A phenylalanine on a helix of the target, a putative nucleotidyltransferase from Bacteroidota, lies at the heart of this site, where all three binding loops (CDR1 to CDR3) of the starting nanobody meet it. Every structure and binding effect described here comes from a model, and experiments might tell a different story.

Target sequence: MEIINIHTKTLERLCQKYSVKRMYVFGSVTTPLFTQESDLDFLIDFDDKLDFATYANNFFLLQEELSNLFHRKIDLITEKSLRNPYLIESINASKKMIYGSE

Starting nanobody: EVQLVESGGGLVQAGGSLRLSCAASGFTLSLSYSTWYRQAPGKEREWVAAINVLGTTTYADSVKGRFTISRDNSKNTVYLQMNSLKPEDTAVYYCNVEVLDEYFILLDYWGQGTQVTVSS

That phenylalanine is the target's F60. Residues are numbered sequentially along each chain, without an antibody scheme. Each variant is built on and compared with the reference, the best design so far.

## Variant 1: D101->S

The binder's D101, in CDR3, only grazes the target's F52. What does D101->S do?

Result: Predicted binding is unchanged, and the starting design remains the reference. Serine grazes F52 too, suggesting that the negative charge contributes little.

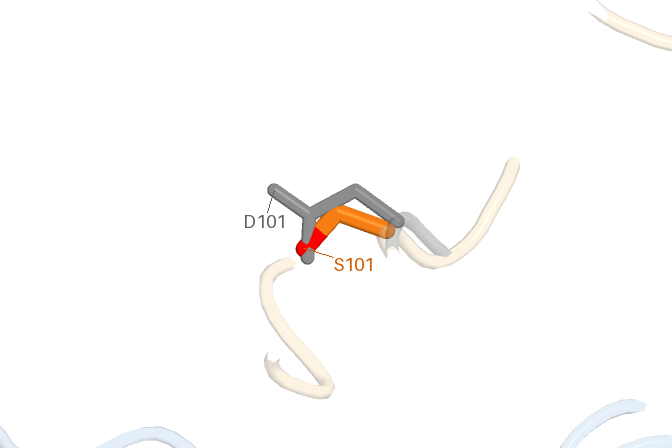
D101->S, with the old side chain gray and the new one orange; target residues, blue in close-ups, are too distant to be drawn here. Here and below, any dashes link polar atoms that lie close in one sampled model; the description keeps to bonds found in a majority of the models.

## Variant 2: E98->K

In CDR3, E98 rests against the target's F60 and hydrogen-bonds to its Q63. What follows from reversing the charge with E98->K?

Result: Predicted affinity rises, and this variant becomes the reference. K98 keeps the F60 contact without the Q63 bond. CDR2 also shifts: N52 trades its hydrogen bond to the target's E64 for one to N57, V53 gains the target's A53, and both V53 and L54 leave its L61. Lysine may suit the nearby acidic E64 better, though the rearrangement could also explain the gain.

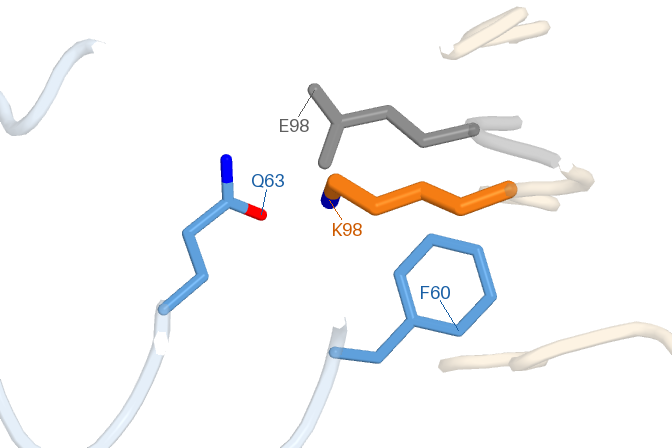
E98->K beside the target's F60 and Q63.

## Variant 3: Y33->F and L100->F

The binder's Y33, in CDR1, touches the target's F60 and now hydrogen-bonds to its E64, while L100, in CDR3, sits among the target's Y55, A56, F59 and F60. How do Y33->F and L100->F fare together?

Result: The pair is predicted to bind worse and is dropped. F33 keeps F60 but lacks the hydroxyl that bonded to E64. F100 adds the target's F52, while the binder's V53 loses a backbone hydrogen bond to the target's N57. Lost bonds or crowding by the new ring could be responsible.

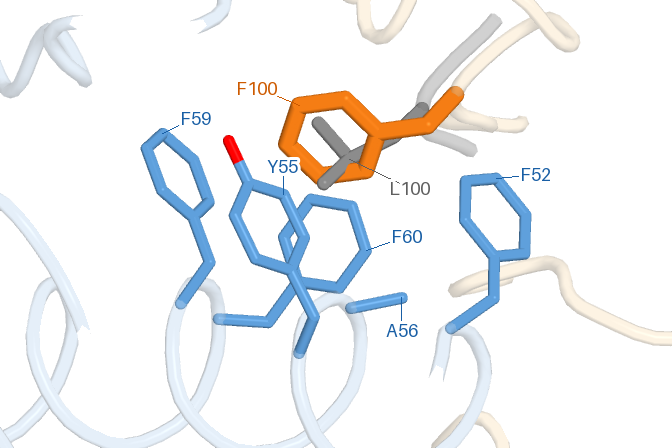
L100->F among the target's F52, Y55, A56, F59 and F60.

## Variant 4: I105->R

I105, in CDR3, just brushes the target's S81. Does I105->R make a difference?

Result: Predicted affinity holds steady, so the reference stays. Arginine makes the same faint contact, probably because this position lies at the rim of the interface.

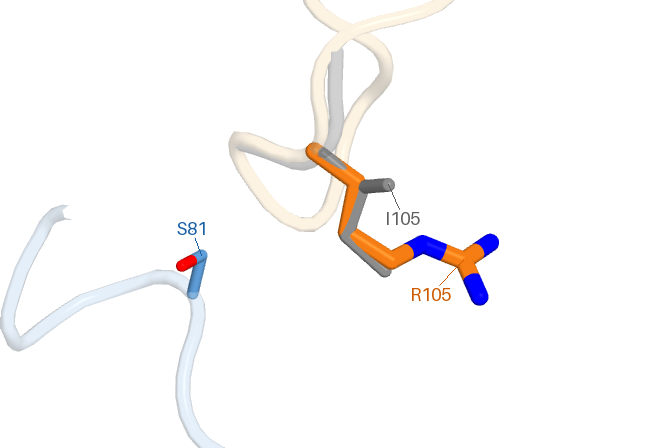
I105->R near the target's S81.

## Variant 5: L54->V and Y103->S

L54, in CDR2, lies against the target's A53 and N57, and Y103, in CDR3, against its R83. What happens with L54->V and Y103->S?

Result: Predicted binding is reduced, and neither replacement is kept. V54 merely skims the target's L61, and S103 exchanges packing against R83 for a backbone hydrogen bond. The binder's N52 and V53 also lose contact with N57 and A53, respectively. The smaller side chains seem to cover too little surface, though their effects cannot be separated.

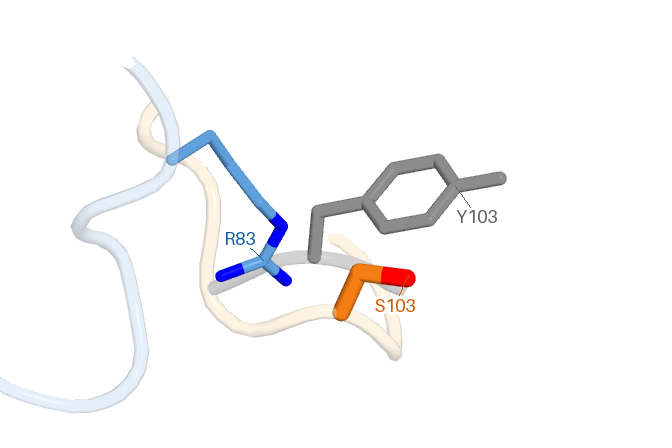
Y103->S beside the target's R83.

## Variant 6: L100->I

The binder's L100 nestles among the target's Y55, A56, F59 and F60. What comes of L100->I, which keeps the size but moves the branch?

Result: This replacement is expected to hurt, so leucine stays. Isoleucine reaches the same residues plus F52, so the contacts do not readily explain the loss. Branching next to the backbone may fit this hydrophobic pocket less comfortably.

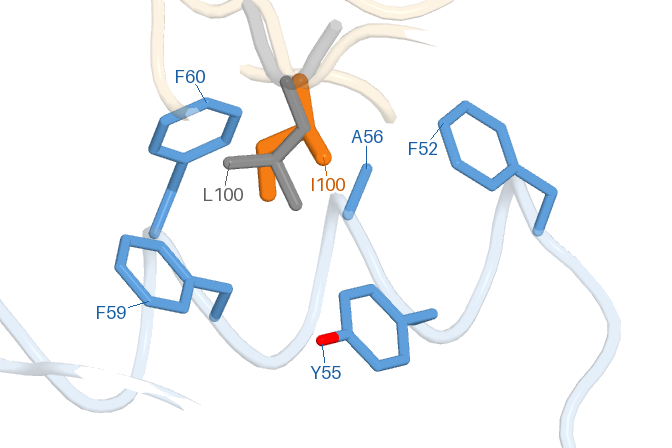
L100->I with the target's F52, Y55, A56, F59 and F60.

## Variant 7: L31->F and L106->P

L31, in CDR1, contacts the target's F52 and A53, and L106, in CDR3, its F59 and F60. What is the effect of L31->F with L106->P?

Result: Predicted affinity increases, and both replacements join K98 in the new reference. Each keeps its partners, while the binder's L100 gains F52 and its V53 leaves F60. The aromatic ring may pack better against F52, and proline may stiffen CDR3, but neither can be credited alone.

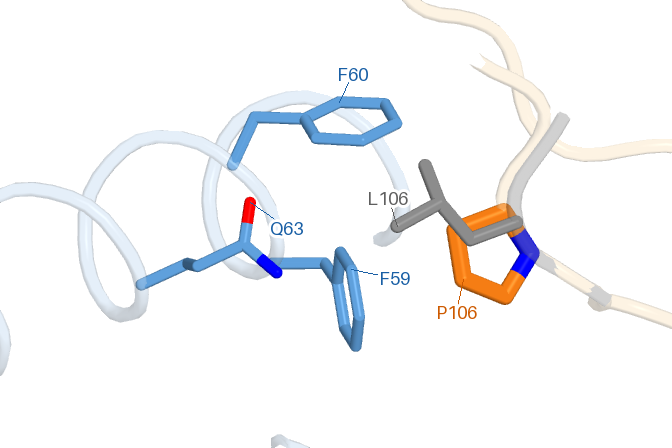
L106->P beside the target's F59, F60 and Q63.

## Variant 8: V99->L

V99, in CDR3, makes only glancing contact with the target's F60. How does the larger side chain of V99->L fare?

Result: Predicted binding is about the same, and valine is retained. Leucine also hardly reaches F60, so the extra carbon apparently adds no useful packing.

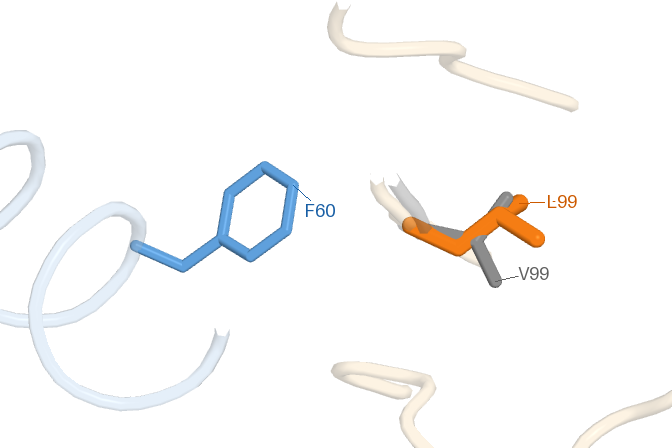
V99->L near the target's F60.

## Variant 9: S34->D and V99->L

S34, in CDR1, has no lasting contact with the target, and the binder's V99 only skims the target's F60. What if S34->D accompanies V99->L?

Result: There is no real change in predicted affinity, and neither is adopted. D34 finds no stable partner and L99 remains marginal, so the added charge probably sits away from the binding surface.

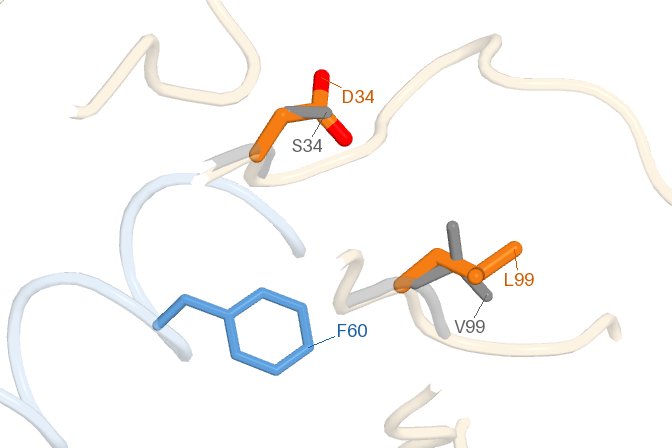
V99->L and S34->D, with the target's F60.

## Variant 10: F104->A

The ring of F104, in CDR3, lies against the target's F52, Y55, K80 and S81. What does trimming it with F104->A do?

Result: Predicted affinity falls, and the reference keeps F104. Alanine retains only K80, which suggests that packing against the aromatic F52 and Y55 is valuable.

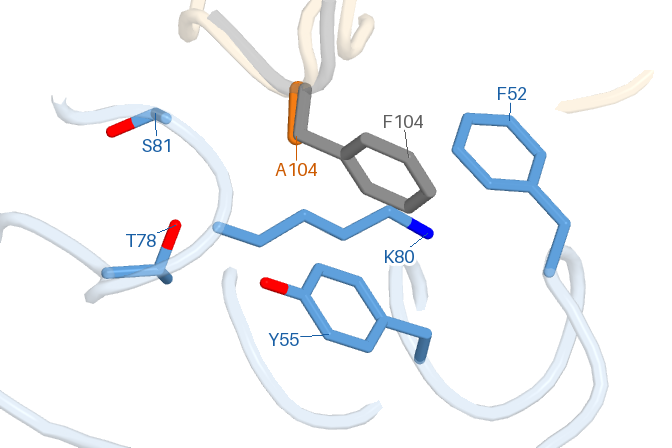
F104->A among the target's F52, Y55, T78, K80 and S81.

## Variant 11: E102->R

E102, in CDR3, makes no persistent contact with the target. Does the charge reversal E102->R matter?

Result: The variant is predicted to bind about as well as the reference, which stands. Arginine finds no steady partner either, consistent with a side chain facing solvent.

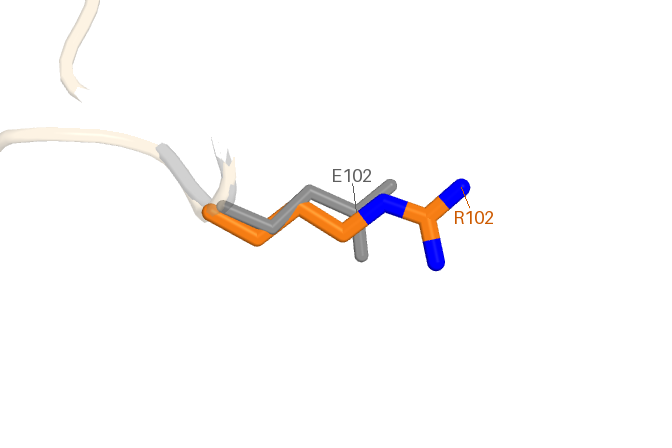
E102->R, with no target residue near enough to draw.

## Variant 12: N52->D and P106->E

The binder's N52 hydrogen-bonds to the target's N57, and its P106 rests on the target's F59 and F60. What do two acidic replacements, N52->D and P106->E, bring?

Result: Predicted binding is essentially unchanged, so neither is carried forward. D52 keeps the bond and also packs against N57. E106 keeps both phenylalanine contacts, and it and the binder's K98 bond to the target's Q63. The new bonds may only offset the cost of removing water from charged groups or of losing proline's rigidity.

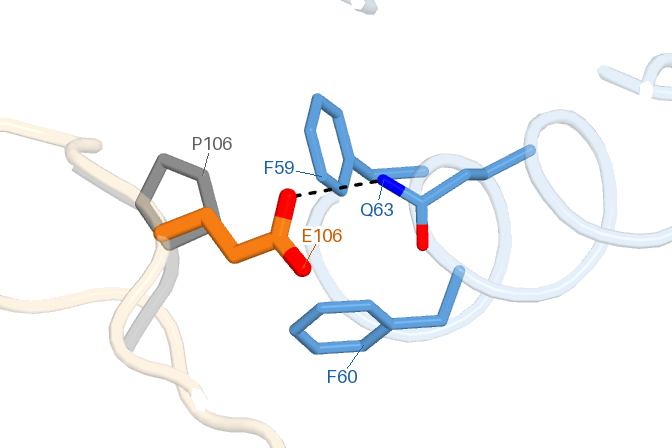
P106->E beside the target's F59, F60 and Q63.

## Variant 13: L100->W

The binder's L100 now touches the target's F52, Y55, A56, F59 and F60. How does this largely aromatic pocket respond to L100->W?

Result: Predicted affinity decreases sharply, and the variant is discarded. The model can no longer place the binder reliably, so no new contacts can be described. Tryptophan is probably too bulky for the pocket.

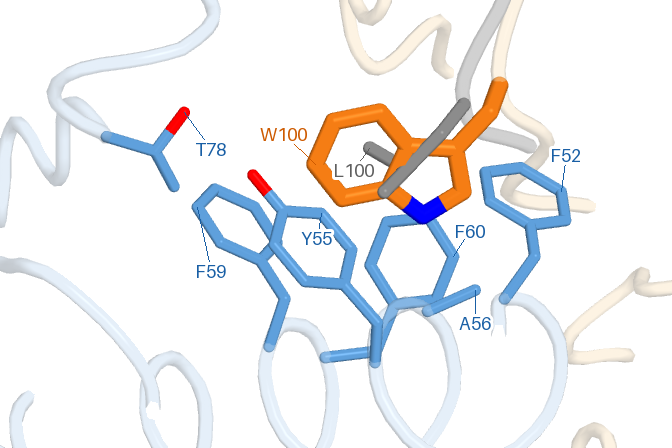
L100->W with the target's F52, Y55, A56, F59, F60 and T78.

## Variant 14: F104->G

The binder's F104 spans the target's F52, Y55, K80 and S81. What happens when F104->G removes the side chain?

Result: The variant is predicted to bind worse and is set aside. Glycine only brushes the target's T78 and S81, and the binder's L100 loses F52. As with alanine, the missing ring is the likely cause.

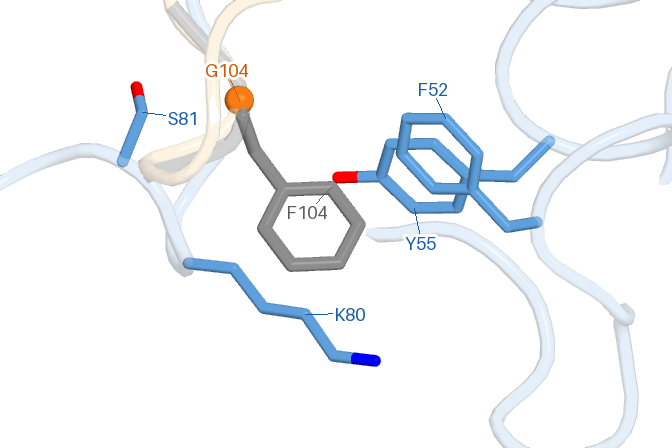
F104->G with the target's F52, Y55, K80 and S81.

## Variant 15: L100->M and F104->Y

The binder's L100 occupies the pocket beside the target's F59 and F60, and shares the target's F52 and Y55 with F104 of the same loop. What about L100->M with F104->Y?

Result: Predicted affinity stays level, and the reference is kept. M100 preserves all of leucine's contacts. Y104 holds the target's F52, Y55 and K80, while the binder's I105 takes over contact with the target's S81. A flexible hydrophobic chain and a retained ring appear to be adequate substitutes, at least together.

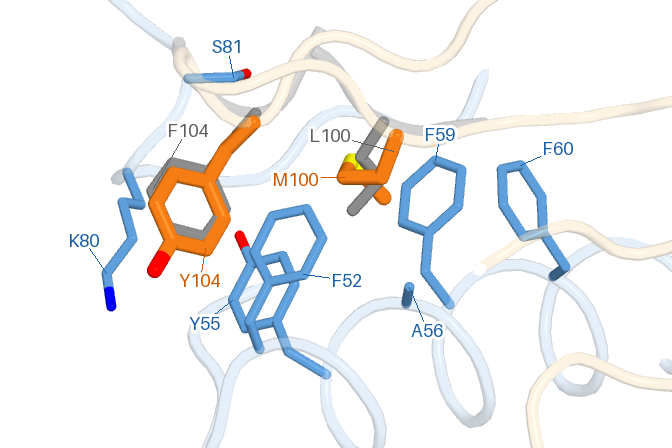
L100->M and F104->Y among target residues including F52, Y55, F59, F60 and K80.

## Variant 16: V53->M and L100->Y

V53, in CDR2, touches the target's A53, A56 and N57, with a backbone hydrogen bond to N57, while the binder's L100 fills the aromatic pocket. Where do V53->M and L100->Y lead?

Result: Predicted binding is greatly reduced, and both replacements are dropped. No trustworthy arrangement of the complex emerges. Crowding by tyrosine would fit the other variants with rings at position 100, but methionine at 53 may contribute.

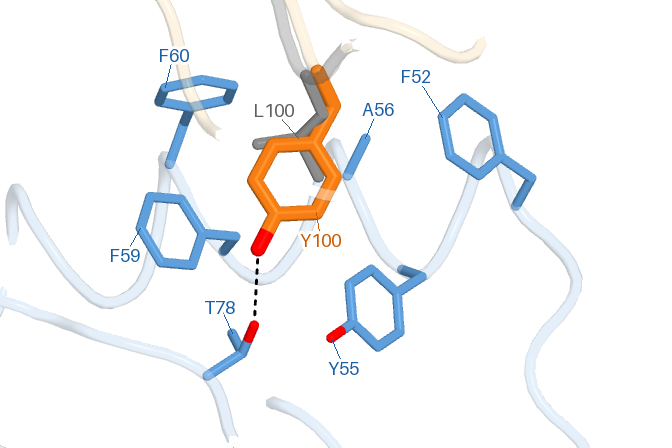
L100->Y with the target's F52, Y55, A56, F59, F60 and T78.

## What does this target want from a binder?

The best design overall is variant 7, which carries L31->F, E98->K and L106->P and is predicted to bind far better than the starting nanobody.

Final sequence: EVQLVESGGGLVQAGGSLRLSCAASGFTLSFSYSTWYRQAPGKEREWVAAINVLGTTTYADSVKGRFTISRDNSKNTVYLQMNSLKPEDTAVYYCNVKVLDEYFIPLDYWGQGTQVTVSS

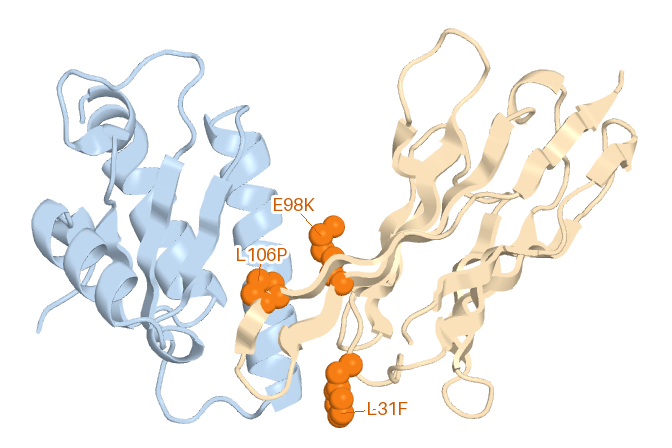
The final complex, with the target pale blue, the binder pale orange and the side chains that differ from the start as orange spheres.

The predictions favor closely fitted hydrophobic packing over the target's F52, Y55, F59 and F60. Binder position 100 suits leucine, and position 104 an aromatic ring, with methionine and tyrosine tolerated there as a pair. F31 and P106 flank this core and are favored together, while lysine is preferred to glutamate at 98.

Around the core, the binder's Y33 hydrogen-bonds to the target's E64, and N52, V53 and L54 of CDR2 cover the target's helix around N57. The predictions favor preserving these contacts, although these positions change only in paired replacements.

They disfavor isoleucine or tryptophan at binder position 100, probably other rings there too, as well as stripping the ring from 104 or shrinking 54 and 103 together. The replacements tried at the peripheral positions 34, 99, 101, 102 and 105 leave predicted binding about the same, and extra hydrogen bonds do not necessarily improve it.